A minibinder against a Malassezia Cx9C domain protein

The binder covers a largely helical surface of the IMS import disulfide relay-system CHCH-CHCH-like Cx9C domain-containing protein from Malassezia, where leucines, methionines and aromatic rings lie among charged side chains and polar loops. All three helices of the 89-residue binder reach this surface.

Target sequence: MENAMETVGRNCATEMANFERCIVANKGDGSKCAEAQQALGQCAARAVPLLQAVKEQCGPAIRAYDSCMQRNAQKSDDELTEACTPMLRELWACTERVKAETSS

Starting binder: DEEEEEEEEEIDALIKAELRFLFLYISKYKKKKQRKKLKKIIKRIMKILKRFIMENEVDLETAEILILLAAEIILRVINAMVKEDDDDD

Structure prediction before any mutation:
Amino acid sequence: MENAMETVGRNCATEMANFERCIVANKGDGSKCAEAQQALGQCAARAVPLLQAVKEQCGPAIRAYDSCMQRNAQKSDDELTEACTPMLRELWACTERVKAETSS
Amino acid sequence: DEEEEEEEEEIDALIKAELRFLFLYISKYKKKKQRKKLKKIIKRIMKILKRFIMENEVDLETAEILILLAAEIILRVINAMVKEDDDDD
Repeated sequence: MENAMETVGRNCATEMANFERCIVANKGDGSKCAEAQQALGQCAARAVPLLQAVKEQCGPAIRAYDSCMQRNAQKSDDELTEACTPMLRELWACTERVKAETSS
Repeated sequence: DEEEEEEEEEIDALIKAELRFLFLYISKYKKKKQRKKLKKIIKRIMKILKRFIMENEVDLETAEILILLAAEIILRVINAMVKEDDDDD
């Protein structure tokens, strides 16, 4: 049975390779590869319809969790958990709303 | 109980797939000493996410979405850290 990660890997190999080439060309500096990373993310969303819907409808929650992890990723486990679990909970709640709407 | 074991196994499989991808990525493109730090950060984030998924009984379809989003965010985190650590010693 193919999970969503396998689906993305199968359908988005070209976008993944393009992102990897950009990273190599820029000596590992991913900030210069935002367009290639965005293209990979868009391909993943096309391959996994619920991911597409969540990205379209839960942008603020995704950005909040992203920002929190950027600020806290190098802190202790407890600090990261405490700081970012509220954002993760909001993202979870939004994902469930989108899922319920697409299932009805 | 049997249902919980099957769901945990499926969640573990999803997380292992993303860990394998991320670890291959950093082994290919990152300096050896950076790889150790980055692997630790990646494992930590995914463990925290798995704990959240299990504690809140997040269903599998939703867990797939959260894990995919987290992996995408982790790529941005580790690539931003390369920029910060690029003082070449």

Nothing here has been assayed: the structures and all effects on binding are a model's predictions. Each step mutates the baseline, meaning the best design so far, and is compared with it.

1. V82I enlarges a valine in the binder's third helix that rests against target G28. Predicted affinity is higher, and the mutation enters the baseline. The isoleucine lies against target D29 instead, and its extra carbon may fit this loop better, although contacts also shift elsewhere.

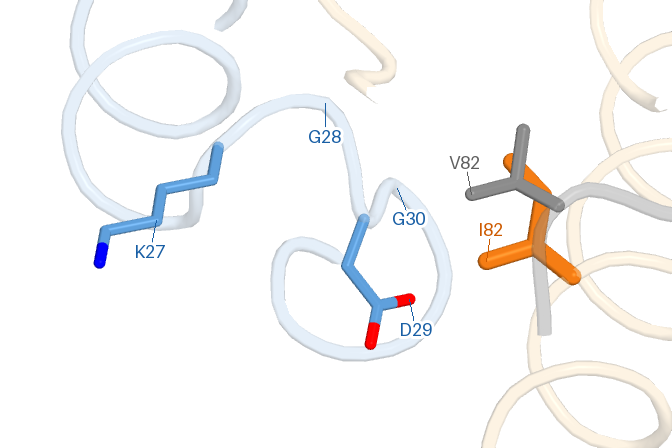
V82I beside target G28 and D29, with the old side chain in gray, the new one in orange and target residues in blue. In every panel, a dashed line is a polar contact in that particular model; only those that persist from model to model count as bonds in the text.

2. T62V removes the hydroxyl from a third-helix threonine that touches target T95 and E96 and hydrogen-bonds to E96 and K99. The mutation is predicted to be tolerated, but brings no gain and is not kept. Valine retains only the T95 contact, while binder E61 gains a salt bridge to target K99 that may offset the lost bonds.

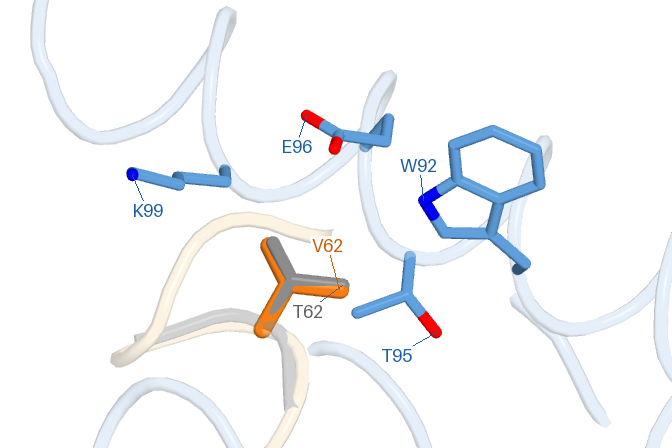
T62V with target W92, T95, E96 and K99.

3. R44Q replaces a second-helix arginine that forms a salt bridge with target D77 and hydrogen-bonds to the backbone of A73 and K75. Predicted affinity is about the same, and the baseline stands. Glutamine bonds to the target backbone at K75 and S76 and lies against D77 and L80, suggesting that a neutral hydrogen-bonding group can substitute for the charge.

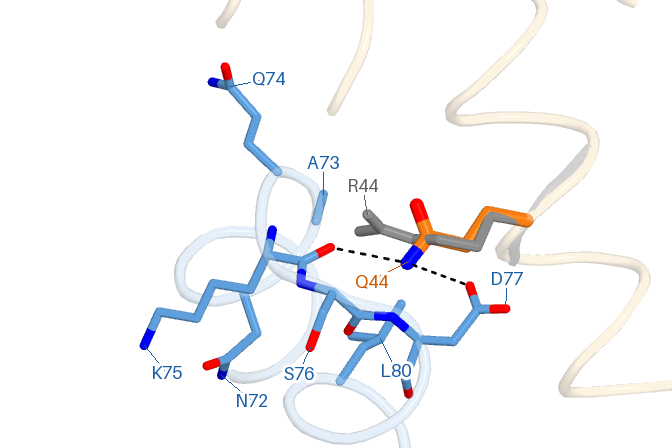
R44Q with target residues N72 to D77 and L80.

4. A17Q+F21Y+A70T alters the first and third helices. Neither alanine has a steady partner, while the phenylalanine touches target M16 and L40. The variant is expected to be a stronger binder, and all three mutations join V82I in the baseline. Binder Q17 hydrogen-bonds to target N3, and binder T70 to target Y65; the new tyrosine keeps only the M16 contact. Giving unused positions polar partners plausibly helps, but no single mutation can be credited.

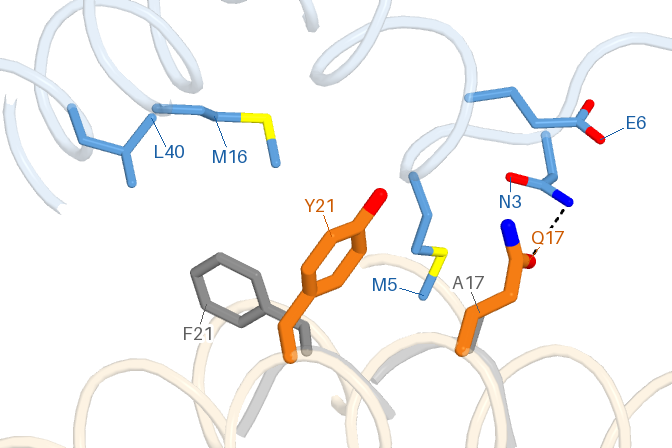
F21Y and A17Q with target N3, M5, M16 and L40.

5. K37R exchanges a second-helix lysine, hydrogen-bonded to target Q74, for arginine. The design is predicted to bind about as well as the baseline, so lysine stays. Arginine bonds to the same glutamine, which appears to accept either donor.

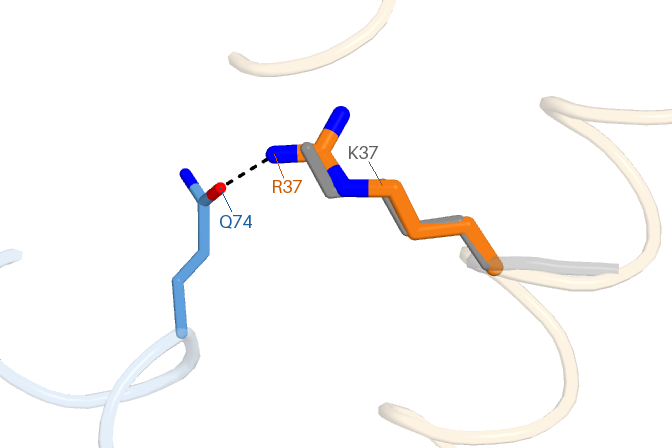
K37R beside target Q74.

6. T62V returns on the updated baseline, again removing the hydroxyl that bonds to target E96 and K99. Predicted affinity is essentially unchanged, and threonine remains. As in step 2, valine touches target T95 and binder E61 pairs with target K99, consistent with the same compensation.

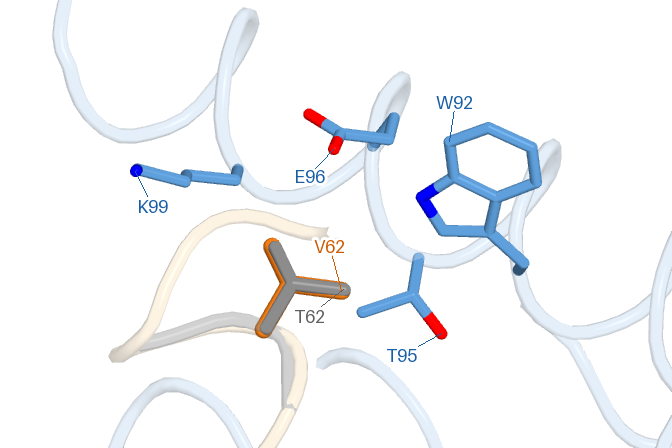
T62V beside target T95, E96 and K99.

7. E18R+R44M+I82L changes a residue in each helix. The glutamate touches target M5, the arginine engages target D77, L80 and the backbone of A73 and K75, and the isoleucine meets target D29. The combination is predicted to destabilize the complex and is dropped. Binder R18 still touches target M5, and the leucine shifts to target G28. Methionine lies against target D77 without any polar bond, though binder R51 picks up a salt bridge there. Losing the backbone bonds, a kind that glutamine supplies in step 3, is a plausible cause, but the other mutations may contribute, and binder N79 also loses its bonds to target G30 and S31.

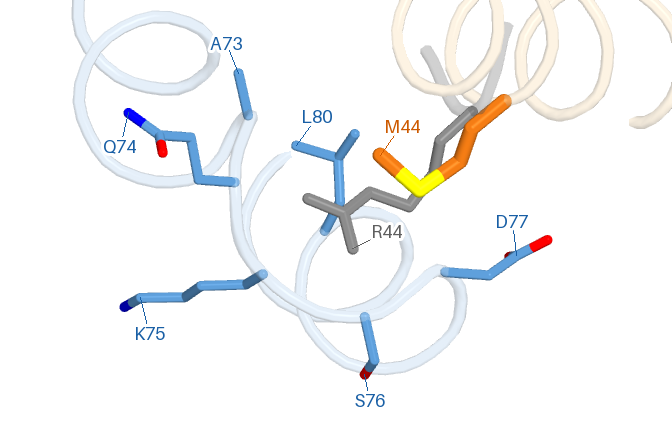
R44M with target A73, K75, D77 and L80.

8. E64H replaces a third-helix glutamate that nestles against target N3, A4 and M5 and hydrogen-bonds to the backbone of A4. Predicted affinity is lower, so glutamate stays. Histidine still meets N3 and A4 but loses the bond and the M5 contact. Backbone NH groups at the start of a helix often favor a carboxylate, which may explain the preference.

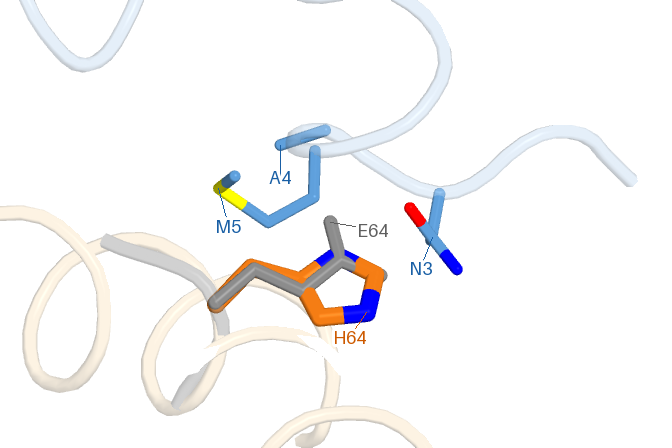
E64H with target N3, A4 and M5.

9. E72Y puts an aromatic ring in place of a third-helix glutamate paired with target K55. The mutation is predicted to be damaging and is discarded. Tyrosine only grazes target Q37, and other contacts lapse, including that of binder L75 with target F19. The likely cost is a salt bridge surrendered without useful packing in return.

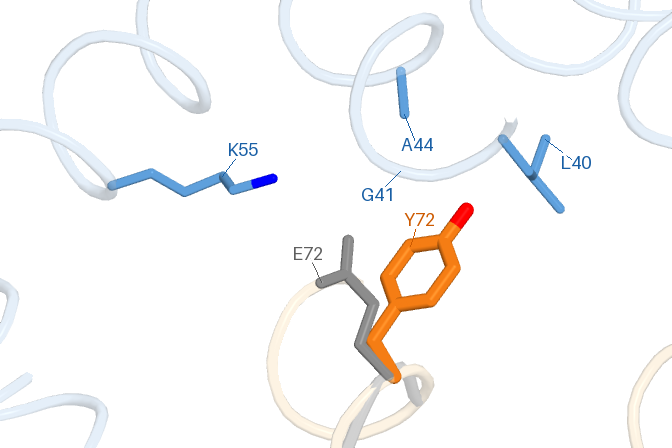
E72Y with target L40, G41, A44 and K55.

10. D59E lengthens an aspartate in the loop before the third helix, where it forms a salt bridge with target K99. The change is predicted to be neutral, and the baseline holds. Glutamate keeps the bridge while coming near the like charge of target E96, so either acid seems to serve.

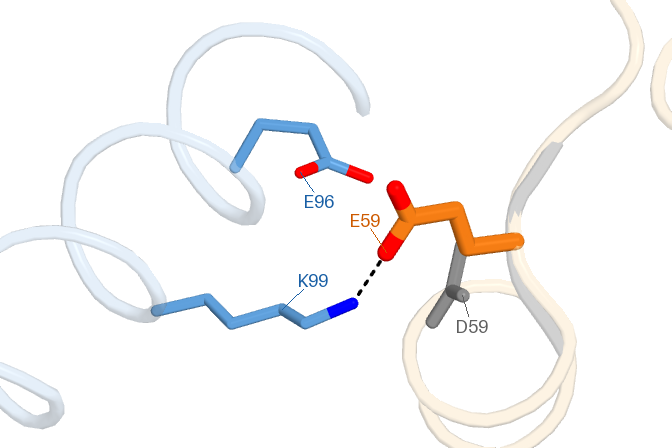
D59E with target E96 and K99.

11. I65Y replaces a third-helix isoleucine seated among target L50, L51, V54 and T95. The variant is expected to be a weaker binder and is set aside. Tyrosine keeps L50 and L51 and reaches target V48, but leaves V54 and T95, while binder L69 loses target I62. The long, flat ring probably fits this mostly nonpolar patch less well than a compact branched chain.

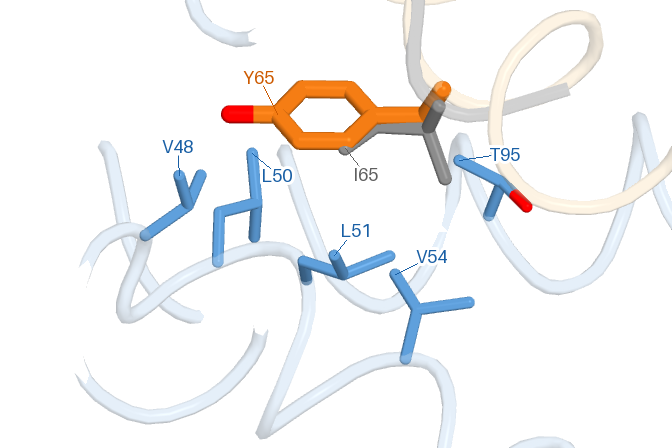
I65Y among target V48, L50, L51, V54 and T95.

12. I41V+K47R+T62V combines two second-helix mutations with removal of the hydroxyl that bonds to target E96 and K99. The isoleucine only brushes target A73 and Q74, as the lysine does target D77. Predicted affinity hardly moves, and none of the three is kept. Binder V41 remains marginal, binder R47 forms a salt bridge with target D77, and binder V62 behaves as before. The new bridge may add little because binder R44 already pairs with that aspartate.

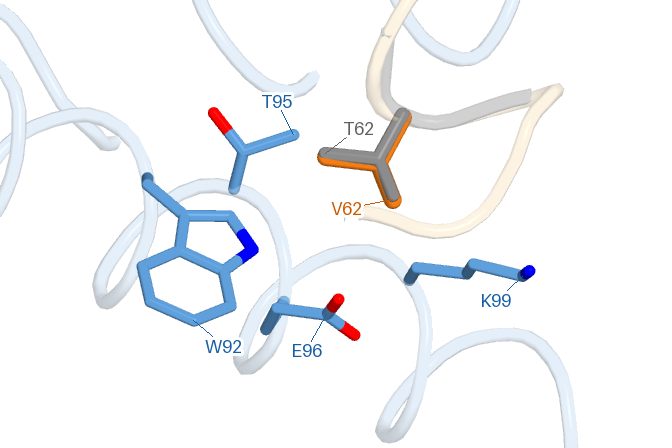
T62V near target W92, T95, E96 and K99.

13. D86K reverses the charge of an aspartate near the binder's C terminus that lies close to the similarly charged target D29. The reversal is predicted to be tolerated without benefit and is not adopted. Lysine pairs with D29 but approaches target K32, apparently trading one repulsion for another.

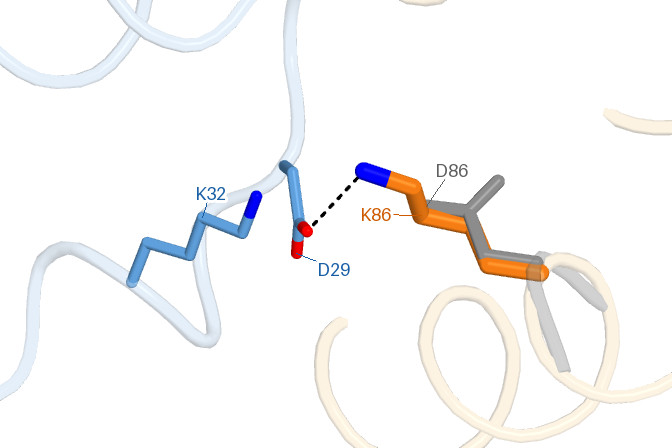
D86K with target D29 and K32.

14. Q17F+R76E+N79S alters three polar residues. The first-helix glutamine bonds to target N3; in the third helix, the arginine pairs with target D66, and the asparagine bonds to target Q37 and the backbone of G30 and S31. The design is predicted to bind worse, and the baseline stands. Phenylalanine trades the N3 bond for contact with target M5, glutamate faces D66 with a like charge, and serine scarcely reaches the asparagine's partners. Each change could hurt, and their shares cannot be separated.

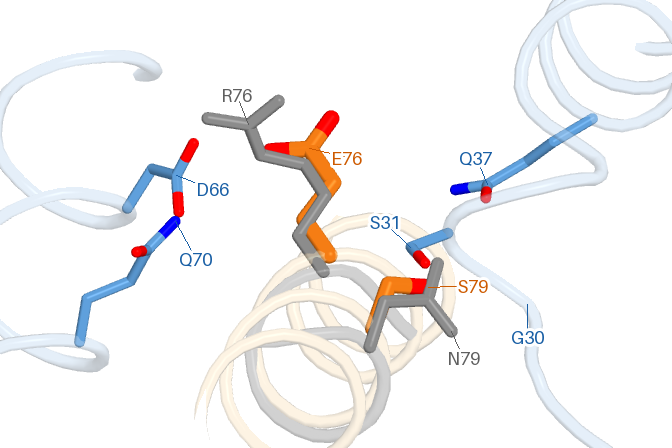
N79S and R76E with target G30, S31, Q37, D66 and Q70.

15. A80S adds a hydroxyl to a third-helix alanine in glancing contact with target Q70. Predicted affinity stays level, and alanine is retained. Serine makes the same faint contact and finds no hydrogen bond to the target, which probably explains the indifference.

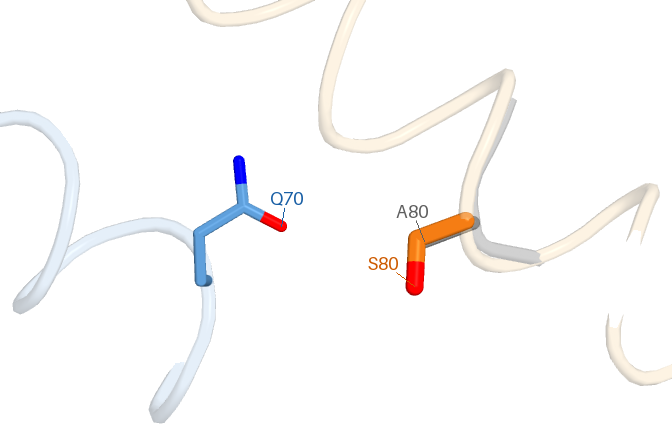
A80S beside target Q70.

16. M81I introduces a branched chain where a third-helix methionine leans on target Q74. The variant is expected to be a comparable binder and is not carried forward. Isoleucine touches the same residue, suggesting that this contact accommodates either shape.

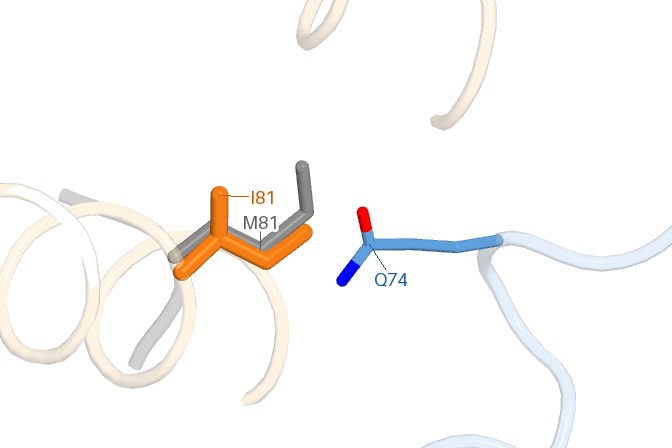
M81I beside target Q74.

17. E64R reverses the charge of the glutamate that sits against target N3, A4 and M5 and bonds to the A4 backbone. The mutation is predicted to destabilize the complex and is rejected. Arginine touches only A4 and makes no bond to it, and binder I67 loses target M5. With step 8, this suggests that the site prefers glutamate's hydrogen-bond acceptor, since both replacements forfeit the same bond.

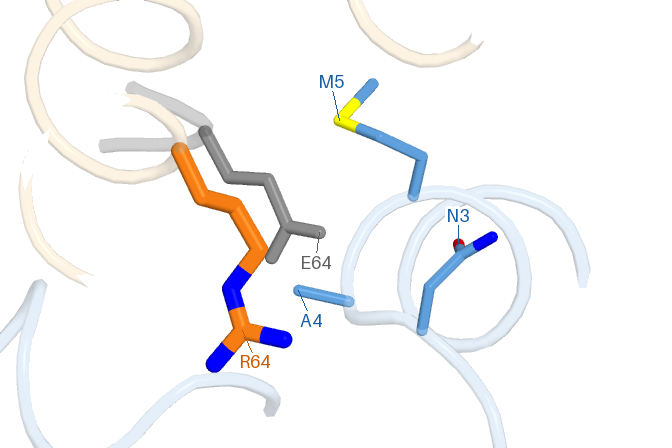
E64R with target N3, A4 and M5.

The best design overall is the baseline set in step 4, carrying A17Q+F21Y+A70T+V82I. Its predicted affinity is higher than that of the starting binder, and its interface is modelled with confidence.

Final binder: DEEEEEEEEEIDALIKQELRYLFLYISKYKKKKQRKKLKKIIKRIMKILKRFIMENEVDLETAEILILLTAEIILRVINAMIKEDDDDD

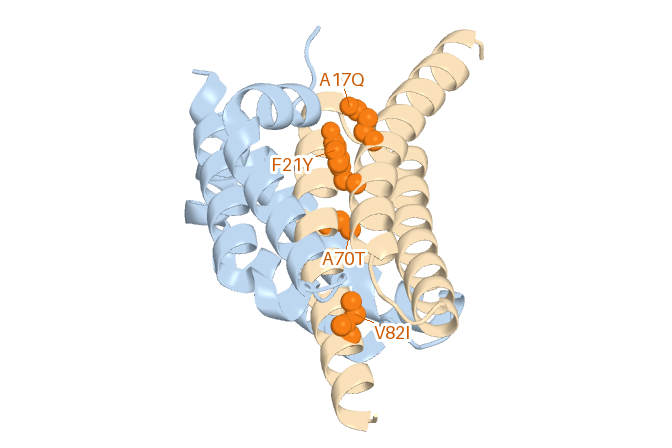
The final complex, with the target in pale blue, the binder in pale orange and side chains that differ from the start as orange spheres.

The predictions favor a nonpolar core supported by well-placed polar groups. In the model, binder I65, L66, L69 and I73 cover target residues including L50, L51, Y65, M69 and L91, while binder I48, L49 and F52 reach target L80, L88 and W92. Of these binder positions only 65 is varied, and it prefers isoleucine to tyrosine. At binder position 82, isoleucine is favored over valine.

Among the binder's polar residues, the clearest preferences are for E64 at the backbone of target A4 and E72 opposite target K55. Evidence from combined mutations also supports binder Q17, Y21 and T70 as a set, R76 opposite target D66, N79 beside target G30 and S31, and a hydrogen-bond donor, arginine or glutamine, at position 44. Binder positions 37, 59, 62, 80, 81 and 86 accept the substitutions tried without predicted gain. The predictions disfavor tyrosine at binder position 65 or 72, histidine or arginine at 64, and combinations that strip away hydrogen bonds to the target's backbone or set an acid against its D66.